The target is a peptidase A2 domain-containing protein from Clostridium, possibly a single domain of a larger chain. The binder was a nanobody, numbered here sequentially along its chain, as is the target.

Target sequence: MSINLSLRDGIPFITAEFINDNNKIFTKNILIDTGAGSSILSSNIAIEIGLTPGPNDVINRVRGVGGYEFVYQKSIDKIKISDTEVCDFTIEVGDMDYGFDIDGILGTDFLRASKAIIDMNKLMIRFKNNVSEDVE

Starting nanobody: EVQLVESGGGLVQPGGSLRLSCVGSGRITDRTSMGWYRQAPGQEPEFLARIMSSGVTIYADSVKGRFTISRDLAKSTVYLQMDYLKPEDTAVYYCNADSRRLGFDAWGQGTQVTVSS

Here is the predicted structure of the unmutated complex.
């Protein structure tokens, strides 16, 4: 099943639902980035679903344009795109205050976990989680 | 133009407390990310704590449970409460303010903290 990508200034965005601790948030401001090794959720969004810093959280150092950026790592119960779900996913949380609407980035860790196929000609994404579709 | 002025450093005995202040001016807003770093002689700067643009706070493992970052938005001021100070906390402490939206990465001149008998 294919889902449309929304281009904003040439950048592909998708709608996703983030579910944690029986809370959920639905946003159209999720960037698909094959150039990012890890997925990140805005701290503004993350705190609304209980993904707040805790004493045992891993703090990662990521390199940004202006130097090093610090993020904290959380396990999110579920990320849902249309009928596709990825459960118990490790996501990073950080600042995304860039002056335009962005709530998160789904990087190659998510794209591999969800078995994503991106068709840039048709501006669509689909996910191969169905056993009947995995014909060798 | 963004300027930061740290204060509150000084000499304190081991086990004591200090509260550092960093007063910002210029384009500092309630969405500006602010944090604290320190540098001892001959060492690289060490990250201590940061308040993200959302208000979420994070801490380096070396200071969790001893240091607390907070801010007073009405005064454009960020604080570092330092408890249970040890001689190894001796360093120059620097405030940083960063905004990707407004395009600045500003540093204060630093304030000396010395933990000694």
């Amino acid at each position: 099943m294919s889902i449309n990508l929304s281009l904003r200034d040439g950048i592909p965005f998708i709608t996703a639902e983030f579910i944690n601790d029986n809370n959920k948030i639905f946003t159209k401001n999720i960037l698909i980035d094959t150039g990012a090794g890890s997925s990140i959720l805005s701290s503004n969004i993350a705190i609304e679903i209980g993904l707040t810093p805790g004493p045992n959280d891993v703090i990662n150092r990521v390199r940004g344009v202006g130097g090093y950026e610090f993020v904290y790592q959380k396990s999110i119960d579920k990320i849902k795109i249309s009928d596709t779900e990825v459960c118990d996913f490790t996501i990073e949380v950080g600042d995304m205050d860039y002056g335009f609407d962005i709530d998160g980035i789904l990087g190659t860790d998510f794209l591999r976990a969800s078995k994503a196929i991106i068709d840039m000609n048709k501006l669509m994404i689909r996910f191969k989680n169905n056993v009947s579709e995995d014909v060798e | 133009e963004v300027q930061l002025v740290e204060s509150g450093g000084g000499l304190v005995q081991p086990g004591g407390s200090l509260r550092l202040s960093c007063v910002g001016s210029g384009r500092i807003t309630d969405r500006t990310s602010m944090g604290w770093y320190r540098q001892a002689p001959g060492q690289e700067p060490e990250f201590l704590a940061r308040i993200m643009s959302s208000g979420v706070t994070i801490y380096a493992d070396s200071v969790k449970g001893r240091f607390t970052i907070s801010r007073d938005l009405a005064k454009s001021t960020v604080y570092l409460q330092m408890d249970y100070l040890k001689p190894e906390d001796t360093a120059v402490y620097y405030c940083n303010a960063d905004s990707r939206r407004l395009g600045f990465d500003a540093w204060g001149q630093g304030t000396q903290v010395t933990v000694s008998s």

The site on the target spanned helical residues S43, N44 and I47, strand residues I59, F70 and Y72, and loops bearing P53 and the acidic D95 and D97. All structures and binding changes described here were computed, not observed. Replaced residues always belong to the binder, and the residues they touch to the target.

## Step 1: CDR2

In M52->F/S53->R/V56->I, the original M52 rested on target Y72, G94 and D95, S53 hydrogen-bonded to D95, and V56 lay against P53 and Y72. The complex was predicted to be far more stable, and this variant became the running best.

F52 added contact with target S43, I56 reached S43 and I47, and R53 formed salt bridges with D95 and D97. Fuller packing and complementary charge probably helped, though this step could not divide the credit.

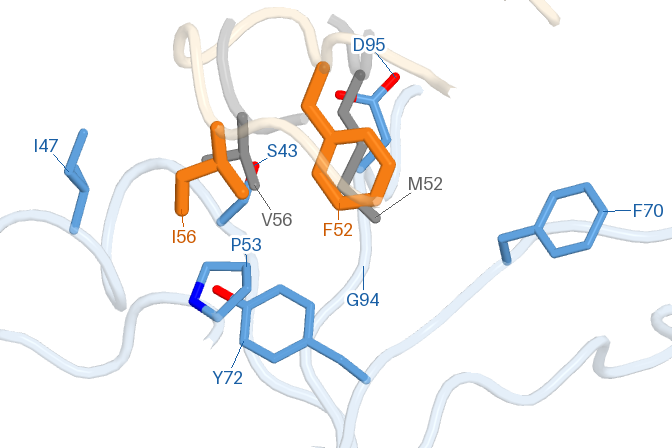
M52->F and V56->I near target S43, I47, Y72 and D95, with old side chains gray, new ones orange and target residues blue. Only one of the repeated predictions is pictured each time, with dashes for its possible hydrogen bonds; the text follows the consensus of the predictions, so the two can differ.

## Step 2: Position 53

R53->P replaced the arginine that paired with target D95 and D97 and also hydrogen-bonded to D95 through its backbone. The variant was predicted to bind far worse than the running best.

No reliable binding arrangement emerged. Proline lacks both the positive charge and a backbone NH, and it restricts loop shape; any of these could have mattered.

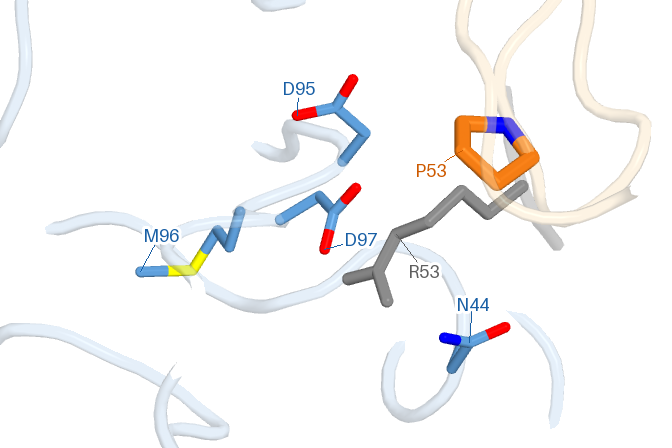
R53->P beside target D95, M96 and D97.

## Step 3: Position 52

F52->L exchanged the ring lying against target S43, Y72, G94 and D95. Compared with the running best, the binder showed a large loss of predicted affinity.

The model could not place it with confidence. Leucine is hydrophobic too, but its smaller, branched shape probably could not cover the same surface.

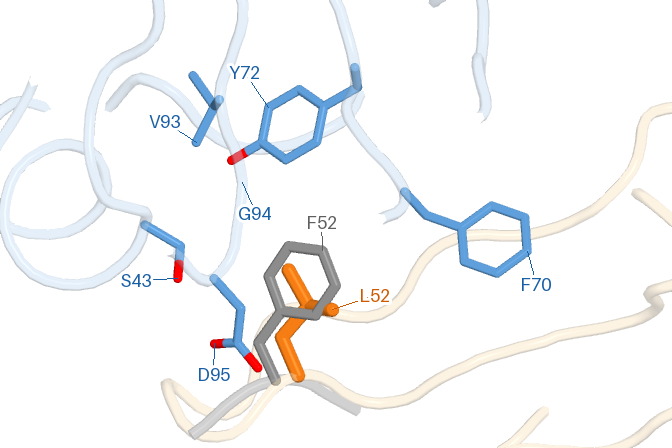
F52->L beside target S43, Y72, G94 and D95.

## Step 4: CDR2 and CDR3

F52->L/S54->L/R101->G altered that same ring, a serine hydrogen-bonded to target S43, and an arginine salt-bridged to D97. In the model, this binder greatly underperformed the running best.

Its position on the target was uncertain. F52->L alone had done as much, so little could be learned about the other replacements.

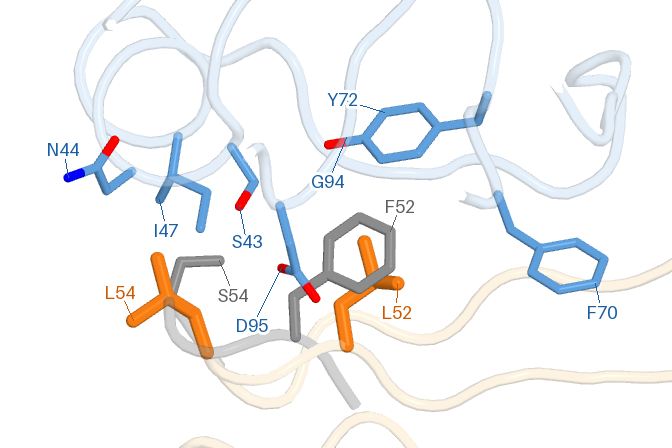
F52->L and S54->L near target S43, N44 and Y72.

## Step 5: Position 54

S54->N changed the serine that hydrogen-bonded to target S43 and rested against S43 and N44. Predicted binding improved, and the variant became the running best.

N54 hydrogen-bonded to N44 as well as S43. Its neutral amide, both donor and acceptor, apparently suited this polar helix well enough to offset binder I56 losing contact with S43 and Y72.

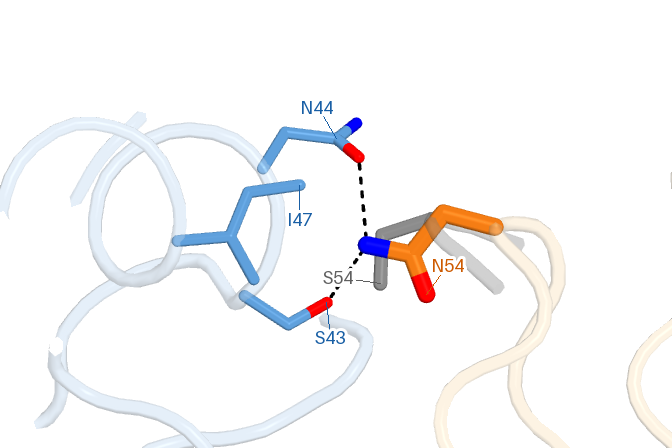
S54->N beside target S43, N44 and I47.

## Step 6: Positions 54, 56 and 101

Before N54->T/I56->L/R101->Q, N54 bonded to target S43 and N44, I56 touched I47 and P53, and R101 paired with D97. The variant seemed, by computation, to bind less strongly than the running best.

T54 packed against the helix but lost the hydrogen bond to N44, while L56 kept its partners and added T52. Q101 bonded to D97 through its backbone, without a salt bridge, and binder D98 came close to the like-charged D97. The polar changes plausibly outweighed the extra packing.

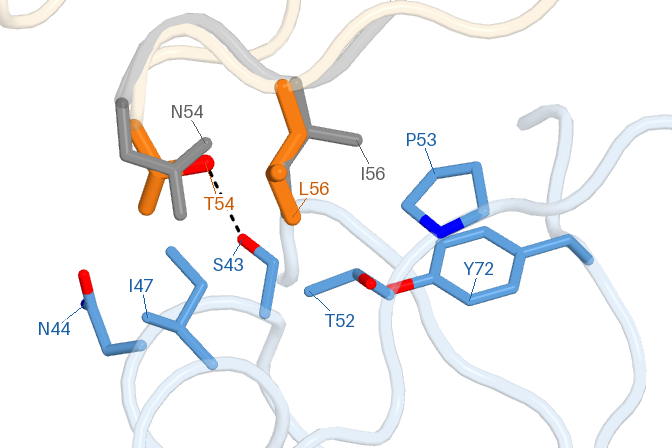
I56->L and N54->T near target S43, N44, I47 and P53.

## Step 7: Positions 57, 58 and 101

T57->R/I58->F/R101->T involved a threonine that grazed target P53, an isoleucine set against P53, I59, F70 and Y72, and the arginine paired with D97. The modelled complex was far less stable than that of the running best.

R57 found no lasting partner, F58 lost F70, and T101 offered hydrogen bonds in place of the salt bridge. New contacts elsewhere, including a salt bridge from binder R100 to target E69, evidently did not compensate.

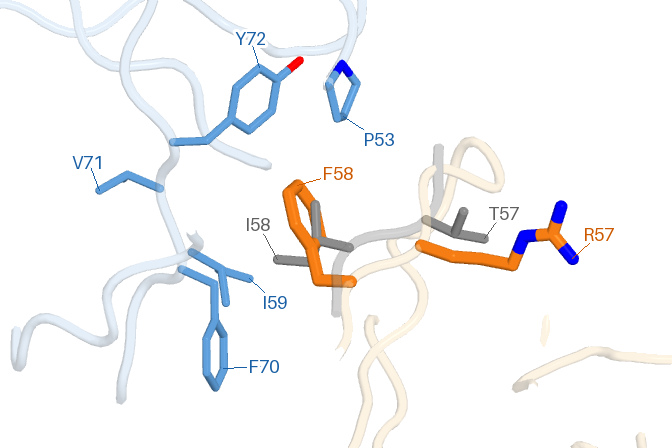
I58->F and T57->R near target P53, I59, F70 and Y72.

## Step 8: Position 54

N54->D put a carboxylate in place of the amide bonded to target S43 and N44. This binder was expected to bind far worse than the running best.

D54 still bonded to S43 and reached the backbone of N44. Contact with target Y72 passed from binder F52 to I56, and binder R100 lost its backbone bond to D97. Aspartate resembles asparagine in size, so the likely cost was a negative charge near an already acidic surface.

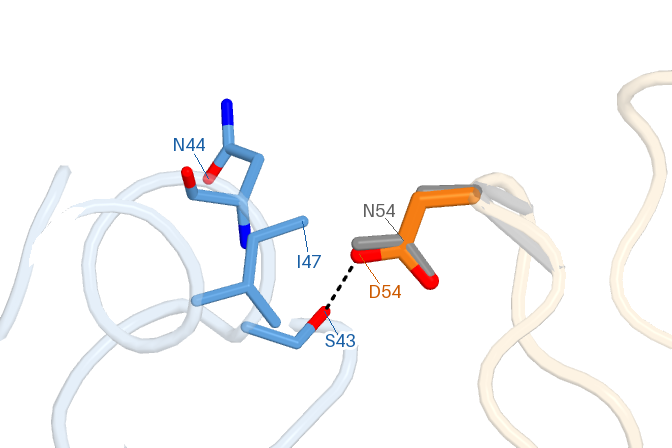
N54->D beside target S43, N44 and I47.

## Step 9: Along CDR2

R53->S/N54->I/I58->L changed the partners of target D95 and D97, of S43 and N44, and of the hydrophobic patch around F70. Computed affinity fell far below that of the running best.

No dependable complex was obtained. Losing both the charge at 53 and the amide at 54 was a plausible cause, and the effect of L58 could not be separated.

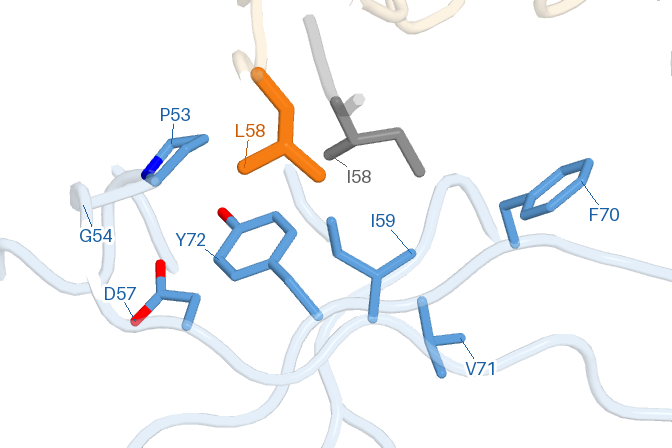
I58->L among target P53, I59, F70 and Y72.

## Step 10: Positions 56, 58 and 99

In I56->H/I58->Y/S99->N, the outgoing I56 touched target I47 and P53, I58 covered the patch around F70, and S99 hydrogen-bonded to D97. The variant was predicted to trail the running best by a wide margin.

Its binding mode was unresolved. Bulkier, more polar rings may have fitted poorly where the isoleucines had met hydrophobic surface.

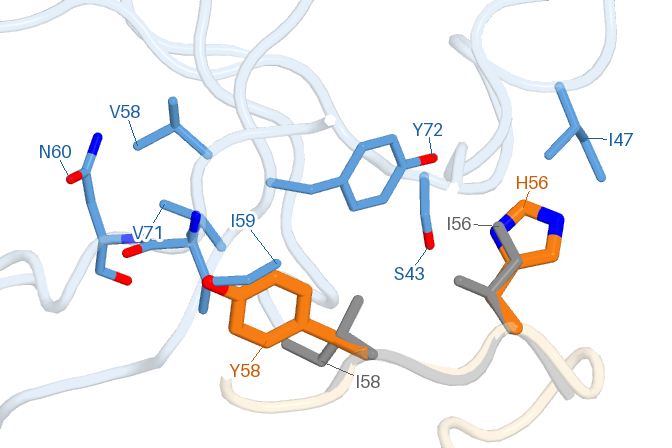
I58->Y and I56->H, laid onto the earlier design's pose, near target I47, I59 and Y72.

## Step 11: Positions 53, 57 and 100

R53->Y/T57->F/R100->M replaced the arginine at target D95 and D97, the threonine skimming P53, and an arginine that bonded to the backbones of V65 and D97 and lay on G66 and Y98. Predicted binding weakened sharply.

The model settled on no convincing placement. Removing two positive charges from a binder facing acidic residues was a likely contributor.

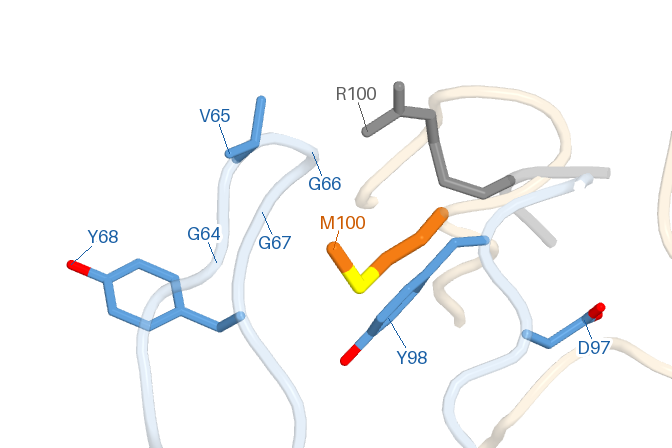
R100->M near target V65, G66, D97 and Y98.

## Step 12: Positions 57, 98 and 99

Ahead of T57->I/D98->Y/S99->E, T57 and D98 only brushed target P53 and D97, respectively, while S99 hydrogen-bonded to D97. The variant appeared in the model to bind far less strongly than the running best.

No trustworthy arrangement was found. Glutamate at 99 might have been repelled by D97, although it was not tried alone.

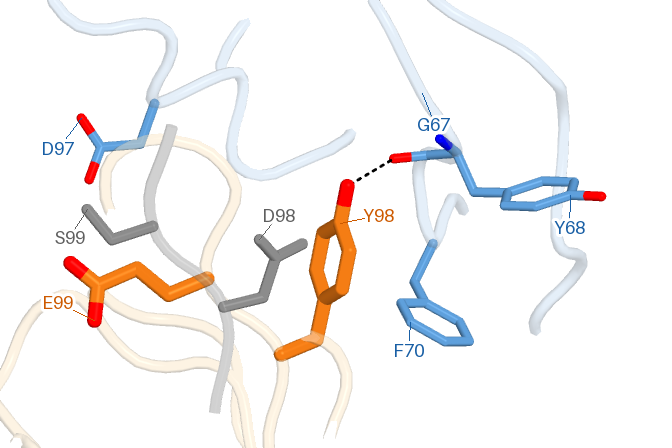
D98->Y and S99->E near target Y68, F70 and D97.

## Step 13: All three CDRs

S33->H/N54->Q/D98->T changed residues lightly touching target D95 and D97, along with the asparagine bonded to S43 and N44. The complex was computed to be much less stable.

With no secure placement, contacts offered no explanation. Glutamine may have carried the amide too far, or histidine may have crowded D95.

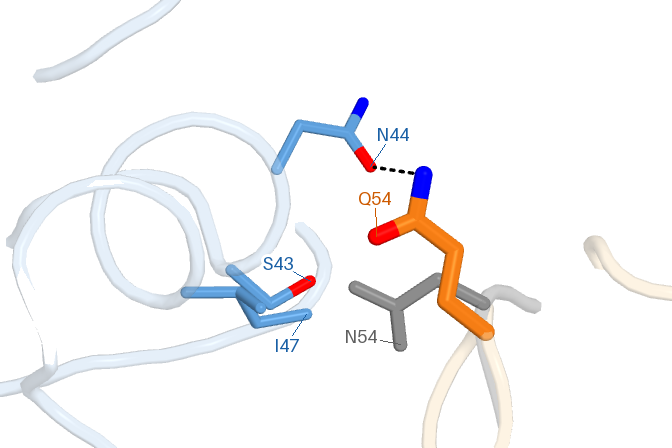
N54->Q beside target S43, N44 and I47.

## Step 14: CDR3

S99->G/R100->H/R101->K replaced three residues that engaged target D97, with R100 also reaching V65, G66 and Y98, and R101 touching G99. The binder was predicted to bind much worse than the running best.

Binder G99 scarcely met D97, H100 touched only D97, and K101 formed no salt bridge despite its charge. The loop probably depended on the serine hydroxyl and on arginine's reach and broad charged tip, in unknown proportions.

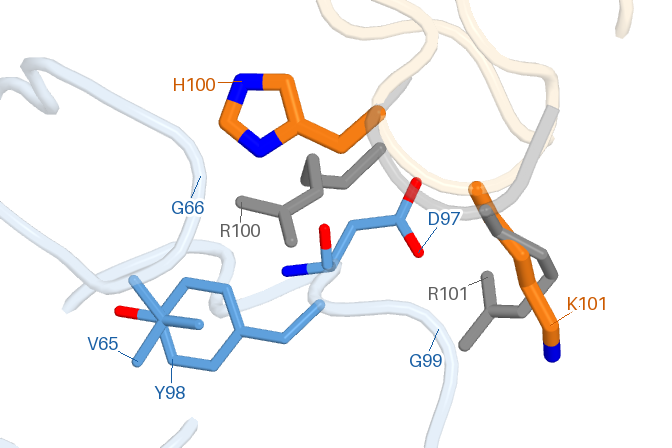
R100->H and R101->K near target V65, D97, Y98 and G99.

## Step 15: Position 52

F52->W enlarged the ring resting on target S43, Y72, G94 and D95. Relative to the running best, the binder showed a loss of predicted affinity.

W52 kept the same partners, but binder R53 lost its backbone bond to D95 and R101 its salt bridge to D97. The larger ring may have displaced these polar contacts.

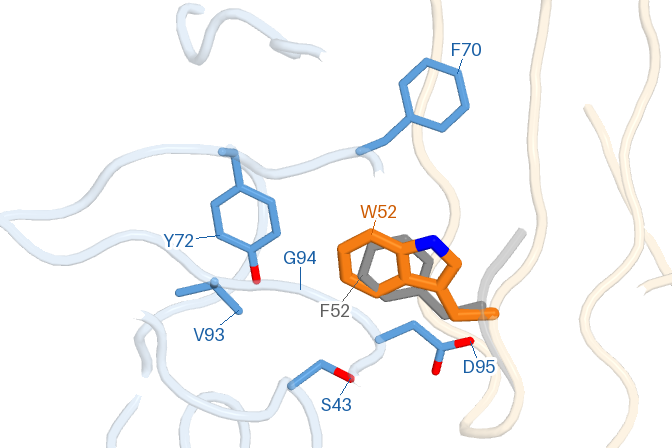
F52->W beside target S43, Y72, G94 and D95.

## Step 16: Position 52

F52->M restored the starting residue in place of the ring on target S43, Y72, G94 and D95. In the model, it fell far short of the running best.

M52 retained the other partners but missed S43. A flexible chain probably filled the space less well than a rigid ring, suggesting that F52 had contributed substantially in step 1.

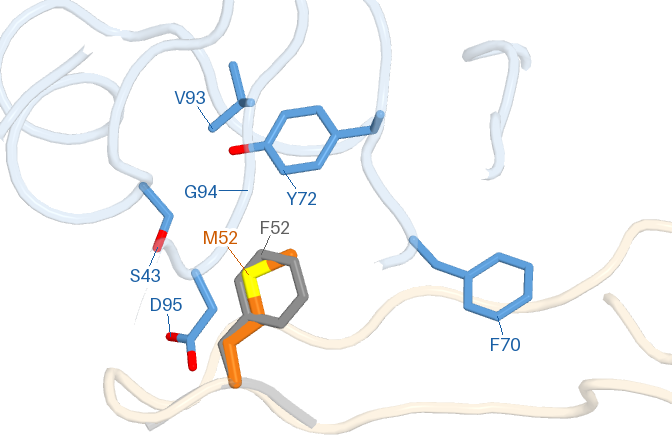
F52->M beside target S43, Y72, G94 and D95.

## Step 17: Position 52

F52->V set a short, branched side chain where the ring met target S43, Y72, G94 and D95. Computed binding weakened greatly.

The binder could not be positioned reliably. Valine was probably too short to span this surface.

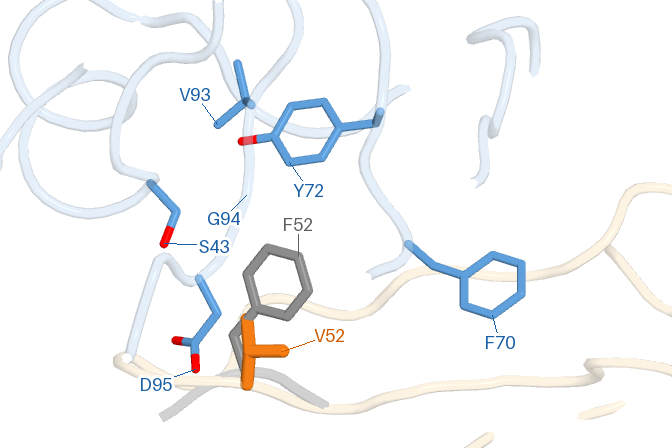
F52->V, laid onto the earlier design's pose, near target S43, Y72, G94 and D95.

## What the target wants

The best design overall came from step 5 and carried M52->F/S53->R/S54->N/V56->I. It had a confidently modelled interface and was predicted to bind far better than the start.

Final nanobody: EVQLVESGGGLVQPGGSLRLSCVGSGRITDRTSMGWYRQAPGQEPEFLARIFRNGITIYADSVKGRFTISRDLAKSTVYLQMDYLKPEDTAVYYCNADSRRLGFDAWGQGTQVTVSS

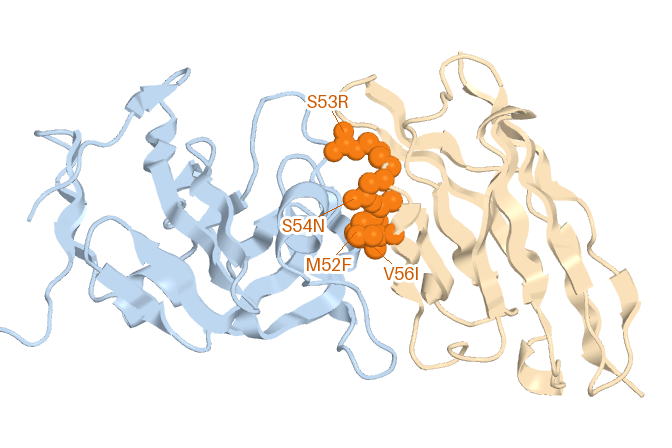
The whole final complex, with the target pale blue, the binder pale orange and side chains that differ from the start as orange spheres.

The predictions favored phenylalanine at binder position 52, against target S43, Y72, G94 and D95; tryptophan cost less than the aliphatic alternatives but still lost ground. They favored a neutral asparagine at 54 for target S43 and N44, and arginine at 53 for D95 and D97.

On evidence from combined replacements only, they also favored isoleucines at 56 and 58 on the hydrophobic surface around target P53, and binder S99, R100 and R101 around target D97. In the framework, binder Y37 and F47 covered target F70 and K64 bonded to the backbone of P55 and D57, but none was varied.

The changes to avoid, by these predictions, were a smaller or larger side chain at 52, proline at 53 and aspartate at 54, and, less certainly, any that stripped arginines from the binder or brought negative charge toward target D97.